# Varying a helical minibinder against the mercury resistance regulator MerR

The target was the mercuric resistance operon regulatory protein from Pseudomonadota, a MerR family transcriptional regulator. The site was a patch of helices and loops that mixed hydrophobic and charged side chains.

Target sequence: MPAIAPATIDGLSQLADIDVDTIVKYEGLGLMPKPRLRSGRRTSTPYHQEHLDRLNFIRRALALGFSLEAVADLLGVRGGMRTCGDIYLIANRQLEEIRQRIAHLQQIEQQLAPLVEACPRIGDARGCPIWQALQEHPKQA

Starting binder, 64 residues: SSEFFKRIARRSRKKYKKQIKAIKKEIKDIKKSGKTDDAASERLYDLTEDVAYLELSVSALANV

Here is the predicted structure of the unmutated complex.
Amino acid sequence: MPAIAPATIDGLSQLADIDVDTIVKYEGLGLMPKPRLRSGRRTSTPYHQEHLDRLNFIRRALALGFSLEAVADLLGVRGGMRTCGDIYLIANRQLEEIRQRIAHLQQIEQQLAPLVEACPRIGDARGCPIWQALQEHPKQA
Amino acid sequence: SSEFFKRIARRSRKKYKKQIKAIKKEIKDIKKSGKTDDAASERLYDLTEDVAYLELSVSALANV
Repeated sequence: MPAIAPATIDGLSQLADIDVDTIVKYEGLGLMPKPRLRSGRRTSTPYHQEHLDRLNFIRRALALGFSLEAVADLLGVRGGMRTCGDIYLIANRQLEEIRQRIAHLQQIEQQLAPLVEACPRIGDARGCPIWQALQEHPKQA
Repeated sequence: SSEFFKRIARRSRKKYKKQIKAIKKEIKDIKKSGKTDDAASERLYDLTEDVAYLELSVSALANV
């Protein structure tokens, strides 16, 4: 059993491994389930498993590279019930962005690899093909 | 970089600042009343906790 329950914000923070400031920010941005009221007090509202599940959801989505705005879209913060088709469109956009980043990194690899292979690894830096390529900017904007 | 979140943060901060002002007035009124029974003490504790949370939220949203 955990030493700290999620009933308090400190307990939630420790179980989710997310700073209190970040959790409070997420609440203010509307990303968290509504707190449960016991006497109409906001700061006395107990936190439960659903809040921990939500924080874990946000953390997992951010780890896959979703923006916080995309997370808000996945959670339906901007309105309406989400369909599986809506979720697919958001995730597919993220997948496409990932593919574009991979392609860009491959282009960088293609540019850098021949410079590294051409480097004699000896002599003055001014004669190094890597250094020369970085010093020369044929198009500067 | 989301203008959407910046708008939400500004709206939330404005709302919370209004709530803070109202709660601080209630705290002041209870203290002026001189009431010290268990109900008054519990209410003061709850209101003080609410202000602390709302002030933290206002601060956390400043950097959105």

The binder began with two helices against this patch. Every structure and binding change below was computed from modelled interfaces, and none was measured. Each variant was built from, and compared with, the best design so far, called the current lead.

## Tyr16→Leu + Tyr53→Phe

This variant was predicted to bind far worse, and could not be placed reliably on the target. Binder Tyr16 had only grazed target Glu27 and Gly28, whereas Tyr53 had rested against target Val24 and hydrogen-bonded to Glu27. Phenylalanine lacks the hydroxyl for that bond, one possible cause.

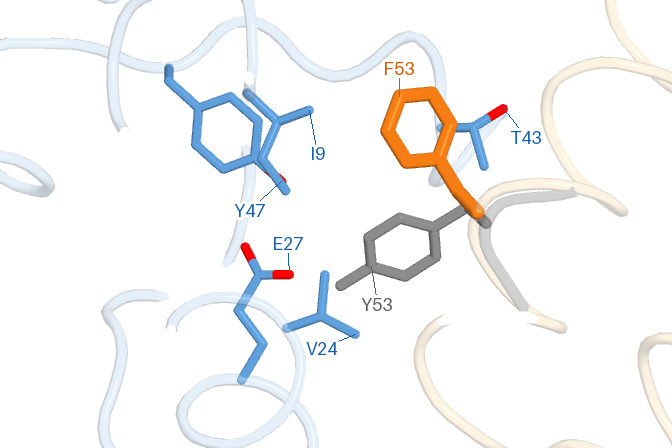
Tyr53→Phe overlaid on the earlier pose near target Val24 and Glu27, with the old side chain gray, the new one orange and target residues blue. Only one of the repeated predictions is pictured each time, with dashes for its possible hydrogen bonds; the text follows the consensus of the predictions, so the two can differ.

## Asp50→Asn + Tyr53→Phe

As for Asp50→Asn + Tyr53→Phe, the binder ended up far weaker in the prediction, again without a dependable placement. Asparagine removed a negative charge beside target Arg41. Suspicion of Tyr53→Phe grew, although it was never tested alone.

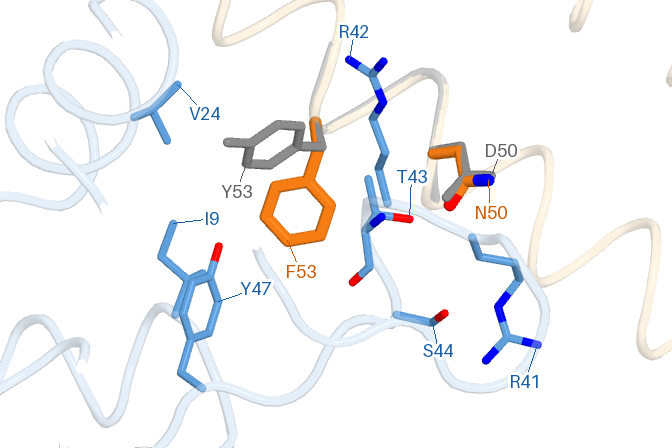
Asp50→Asn + Tyr53→Phe overlaid on the earlier pose near target Val24, Arg41 and Arg42.

## Ser12→Met + Asp50→Phe

The predicted affinity of this variant trailed the current lead's by a wide margin, and its position was uncertain. Binder Ser12, on the first helix, had hydrogen-bonded to the backbone of target Gly28, which methionine's side chain could not replicate. Phenylalanine also brought uncharged bulk toward an arginine-rich target loop. Either change might have been responsible.

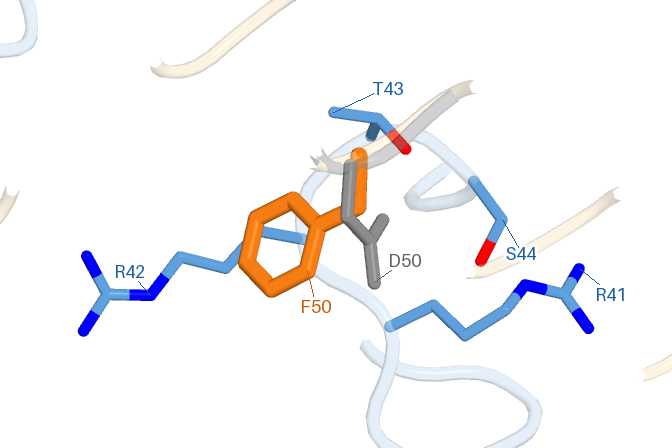
Asp50→Phe overlaid on the earlier pose beside target Arg41, Arg42, Thr43 and Ser44.

## Tyr16→Arg + Leu61→Phe

Here the model predicted much poorer binding and settled on no clear arrangement. Binder Leu61, late in the second helix, had nestled against target Lys25, Gly28 and Leu29. A rigid ring may have crowded that spot, though the new charge at position 16 could also have mattered.

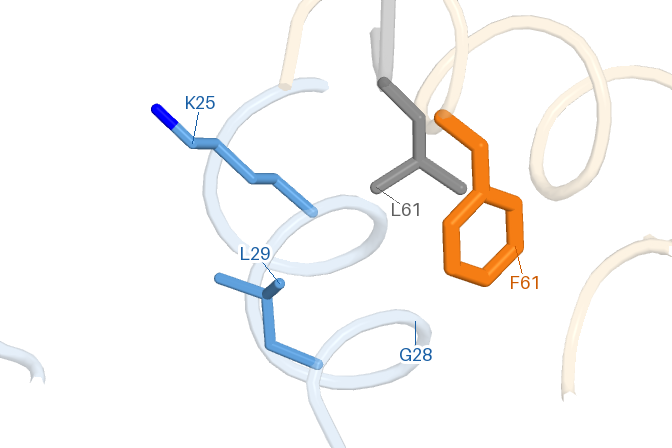
Leu61→Phe beside target Lys25, Gly28 and Leu29.

## Gln19→Glu + Ile23→Phe

As for Gln19→Glu + Ile23→Phe, the binder ended up with better predicted binding, and this variant became the current lead. Neither original residue, both on the first helix, had touched the target consistently. Phe23 now lay against target Leu37, which Glu19 merely brushed. The larger ring plausibly reached a hydrophobic loop residue that isoleucine could not.

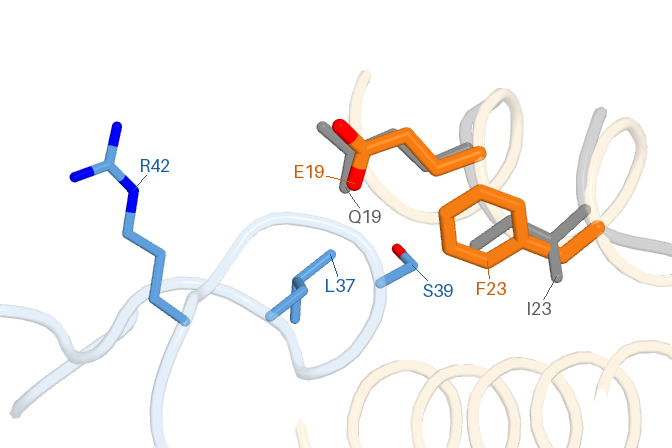
Gln19→Glu + Ile23→Phe near target Leu37, Ser39 and Arg42.

## Asp50→Glu

The computed affinity with Asp50→Glu roughly equalled the current lead's, so aspartate stayed. In that lead, binder Asp50 sat against target Leu37 and Arg38, hydrogen-bonding to the Arg38 and Ser39 backbone and to the Ser39 side chain. The longer glutamate exchanged these contacts for a salt bridge with target Arg42, apparently an even trade.

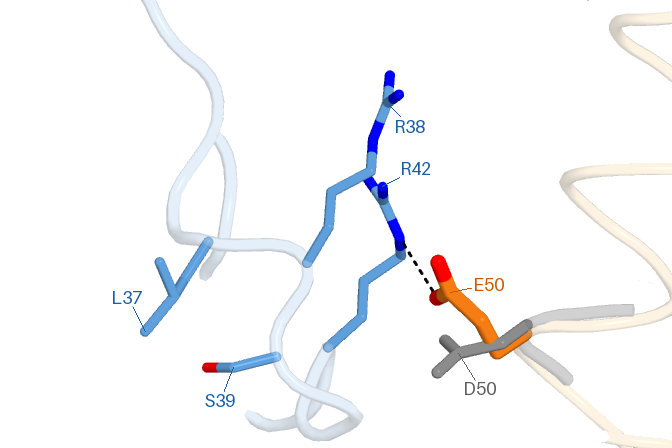
Asp50→Glu among target Leu37, Arg38, Ser39 and Arg42.

## Phe4→Trp

The Phe4→Trp variant was predicted to bind better and took over as the current lead. Near the binder's N-terminus, Phe4 had leaned on target Arg78. Tryptophan kept that contact and added Val77, so its broader ring probably covered more of this loop.

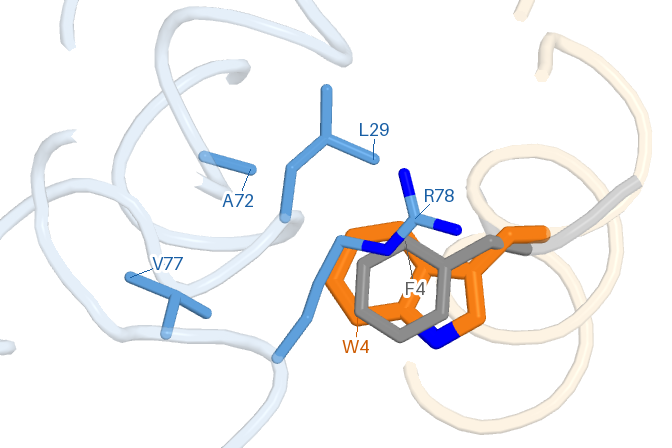
Phe4→Trp near target Leu29, Ala72, Val77 and Arg78.

## Glu49→Asp + Ala60→Phe

With these mutations, the binder ended up binding far worse in the model, which offered no trustworthy placement. Binder Glu49 had lain along target Arg38, and Ala60 against target Asp21 and Lys25. The shorter acid may have lost its reach, or the ring may have overfilled a tight gap.

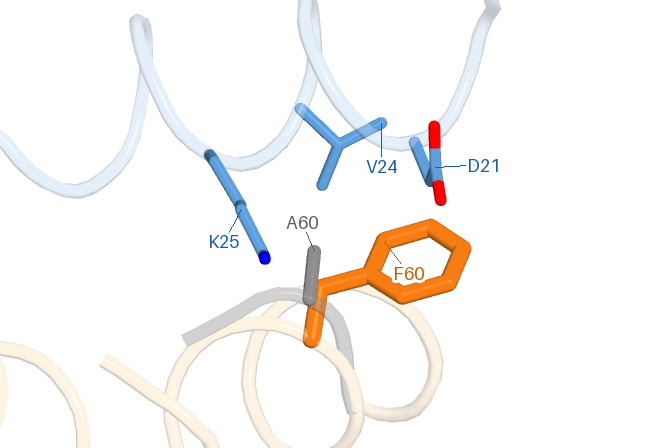
Ala60→Phe facing target Asp21, Val24 and Lys25.

## Glu19→Gln + Ser41→Met

This pair's predicted affinity about matched the current lead's, and it was not kept. Binder residue 19 only skimmed target Leu37 in either form, and binder residue 41 made no lasting contact. Since restoring glutamine had no evident cost, Phe23 probably accounted for the earlier gain.

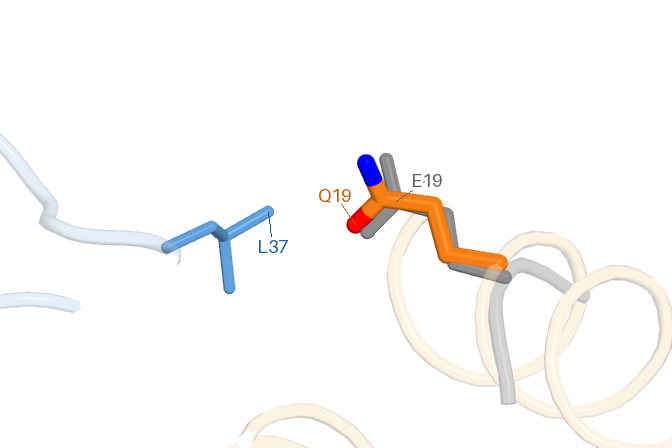
Glu19→Gln beside target Leu37.

## Ile8→Gln + Lys15→Glu

This variant was expected to bind better, and it became the current lead. Binder Gln8 lay against target Leu29, as isoleucine had, while Glu15 made glancing contact with target Lys34. Elsewhere, binder Ser12 gained a hydrogen bond to Lys34 and closer contact with Gly28, Phe23 settled against Leu37, and Val64 left Lys25. Reversing the charge at position 15 may have made Lys34 more welcome, but neither mutation was tested separately.

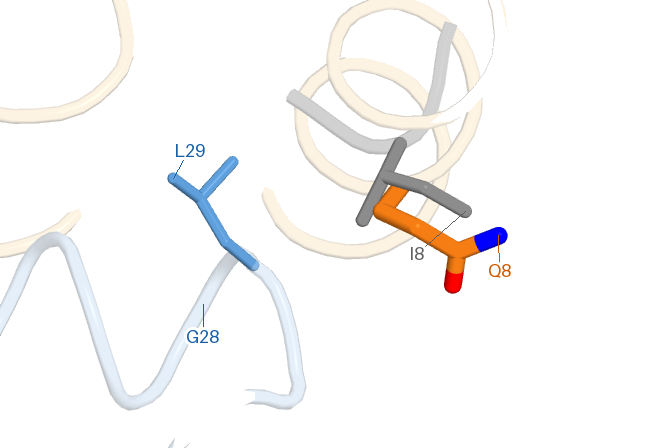
Ile8→Gln next to target Gly28 and Leu29.

## Trp4→Ile + Phe5→Leu

As for Trp4→Ile + Phe5→Leu, the binder ended up with weaker predicted binding. Ile4 lost target Val77 and Arg78 and only brushed Asp73. Binder Phe5 had spanned target Leu29, Leu31, Leu68, Glu69 and Ala72, and leucine gave up Leu31 and Ala72. The Ser12 bond to target Lys34 also disappeared. The smaller side chains seemed to cover too little surface.

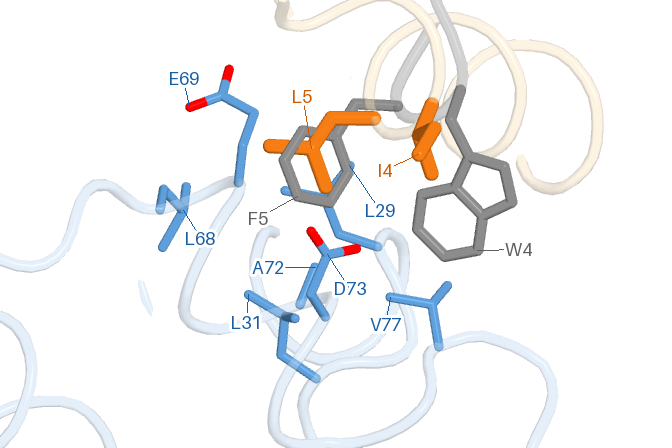
Trp4→Ile + Phe5→Leu near target Leu29, Leu31, Leu68, Ala72 and Val77.

## Trp4→Ile + Ser57→Lys

The modelled affinity of this pair fell far behind the current lead's. Ile4 made no stable contact. Binder Ser57 had just grazed target Val24, whereas Lys57 pressed against it and formed a salt bridge with Glu27, but approached the like-charged Arg42. The binder shifted, pulling Phe5 from target Leu31, Ser12 from Lys34 and Phe23 from Leu37. The new salt bridge apparently could not offset those losses.

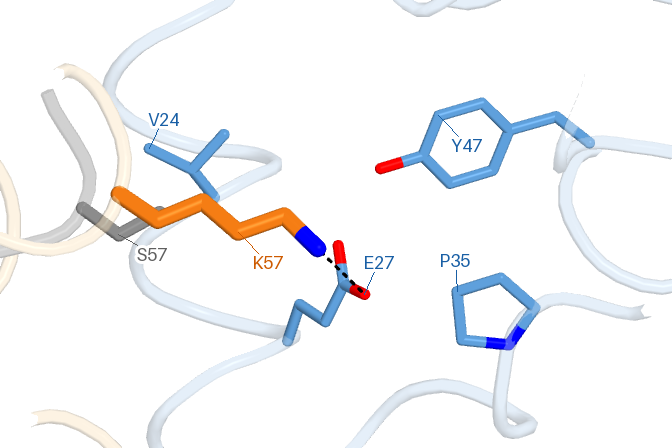
Ser57→Lys near target Val24, Glu27, Pro35 and Tyr47.

## Phe5→Asn

The Phe5→Asn variant was predicted to bind far worse. Small, polar asparagine made only faint contact with target Leu29, Leu68 and Glu69. Further away, binder Tyr53 lost target Val24, Val64 lost Leu29, and Ser12 lost its bond to Lys34. This single mutation suggested that the Phe5 ring anchored the wider interface.

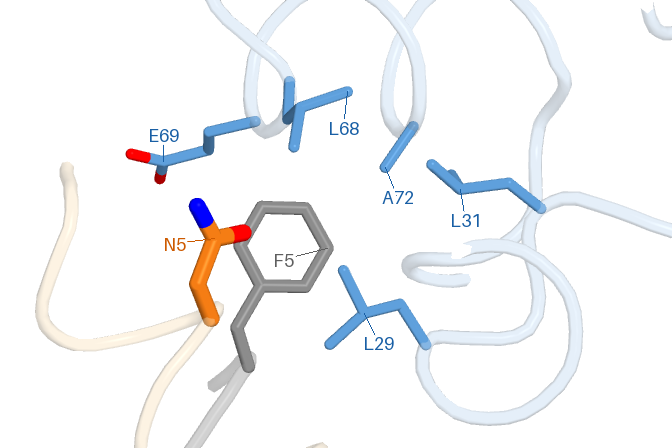
Phe5→Asn facing target Leu29, Leu31, Leu68, Glu69 and Ala72.

## Tyr45→Ile

As for Tyr45→Ile, the binder ended up about as strong as before in the prediction, and tyrosine was retained. Its light touch on target Arg38 vanished, while binder Glu49 gained a salt bridge to that arginine. This second-helix position appeared peripheral.

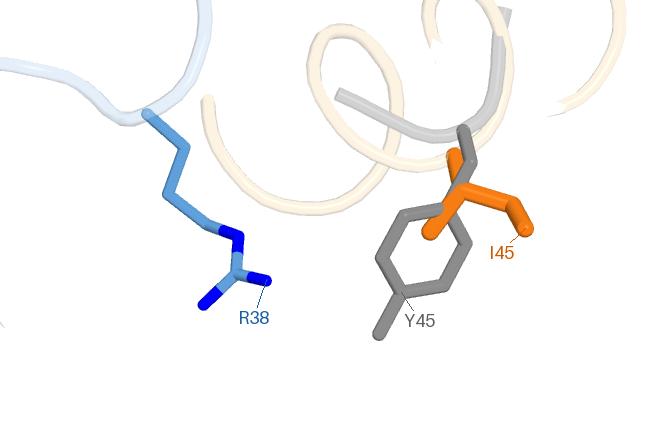
Tyr45→Ile near target Arg38.

## Ser12→Pro + Ser57→Glu

The predicted affinity with these mutations lagged well behind the current lead's, and no reliable complex emerged. Proline removed the hydroxyl that had bonded to target Gly28 and Lys34, and it tends to disrupt helices. Glu57 may also have been repelled by target Glu27. Their effects could not be separated.

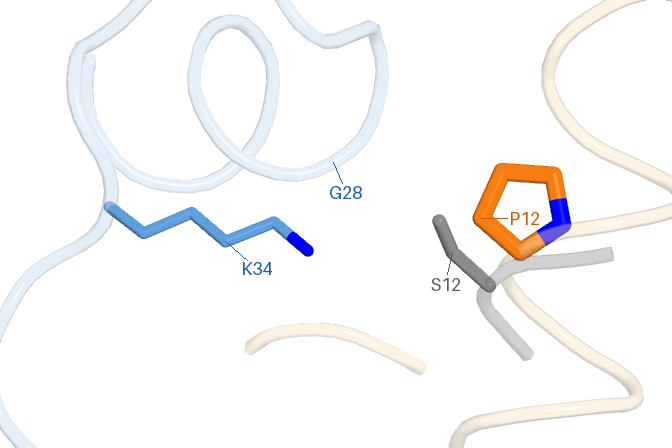
Ser12→Pro beside target Gly28 and Lys34.

## Leu56→Gln

The Leu56→Gln variant was computed to bind about the same and was not carried forward. Binder Leu56 had rested on target Val24, while glutamine hydrogen-bonded to Asp21 instead. The polar contact seemed to compensate for the hydrophobic one.

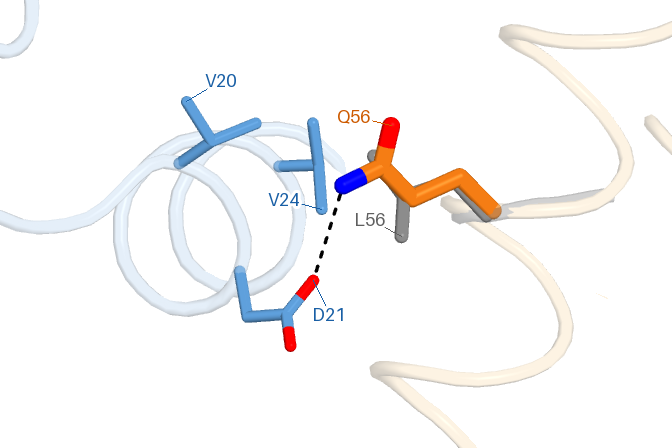
Leu56→Gln near target Val20, Asp21 and Val24.

## The final design and what the target wanted

The best design carried Phe4→Trp + Ile8→Gln + Lys15→Glu + Gln19→Glu + Ile23→Phe, all on the first helix. It was predicted to bind far better than the starting binder, with a confidently modelled interface.

Final sequence: SSEWFKRQARRSRKEYKKEIKAFKKEIKDIKKSGKTDDAASERLYDLTEDVAYLELSVSALANV

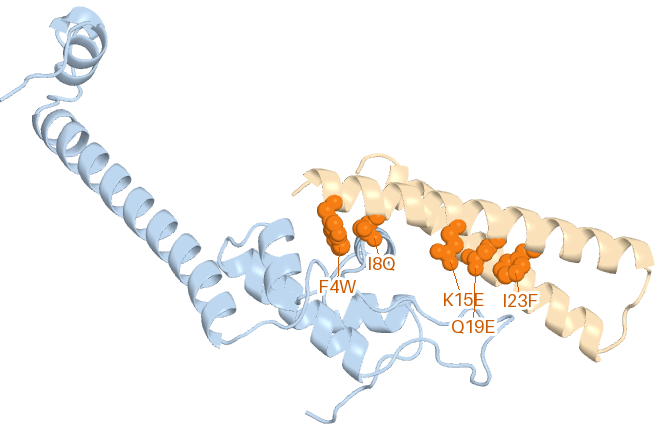
The whole final complex, with the target pale blue, the binder pale orange and side chains that differ from the start as orange spheres.

The predictions favored large aromatics on the binder's first helix: Trp4 against target Val77 and Arg78, Phe5 in the patch around Leu29 and Leu68, and probably Phe23 on Leu37. They also favored Gln8 and Glu15 as a pair, with Ser12 hydrogen-bonding to target Gly28 and Lys34.

On the second helix, they favored an acid at position 50, facing the target's arginine-rich loop, and Tyr53 with its hydroxyl bonded to target Glu27. Binder positions 19, 41, 45 and 56 tolerated the substitutions tried.

The clearest thing to avoid was a small polar residue at binder position 5. Variants that shrank position 4, replaced Ser12, charged position 57 or put phenylalanine at 60 or 61 also had poorer predicted binding, though each carried a second mutation that could have shared the blame.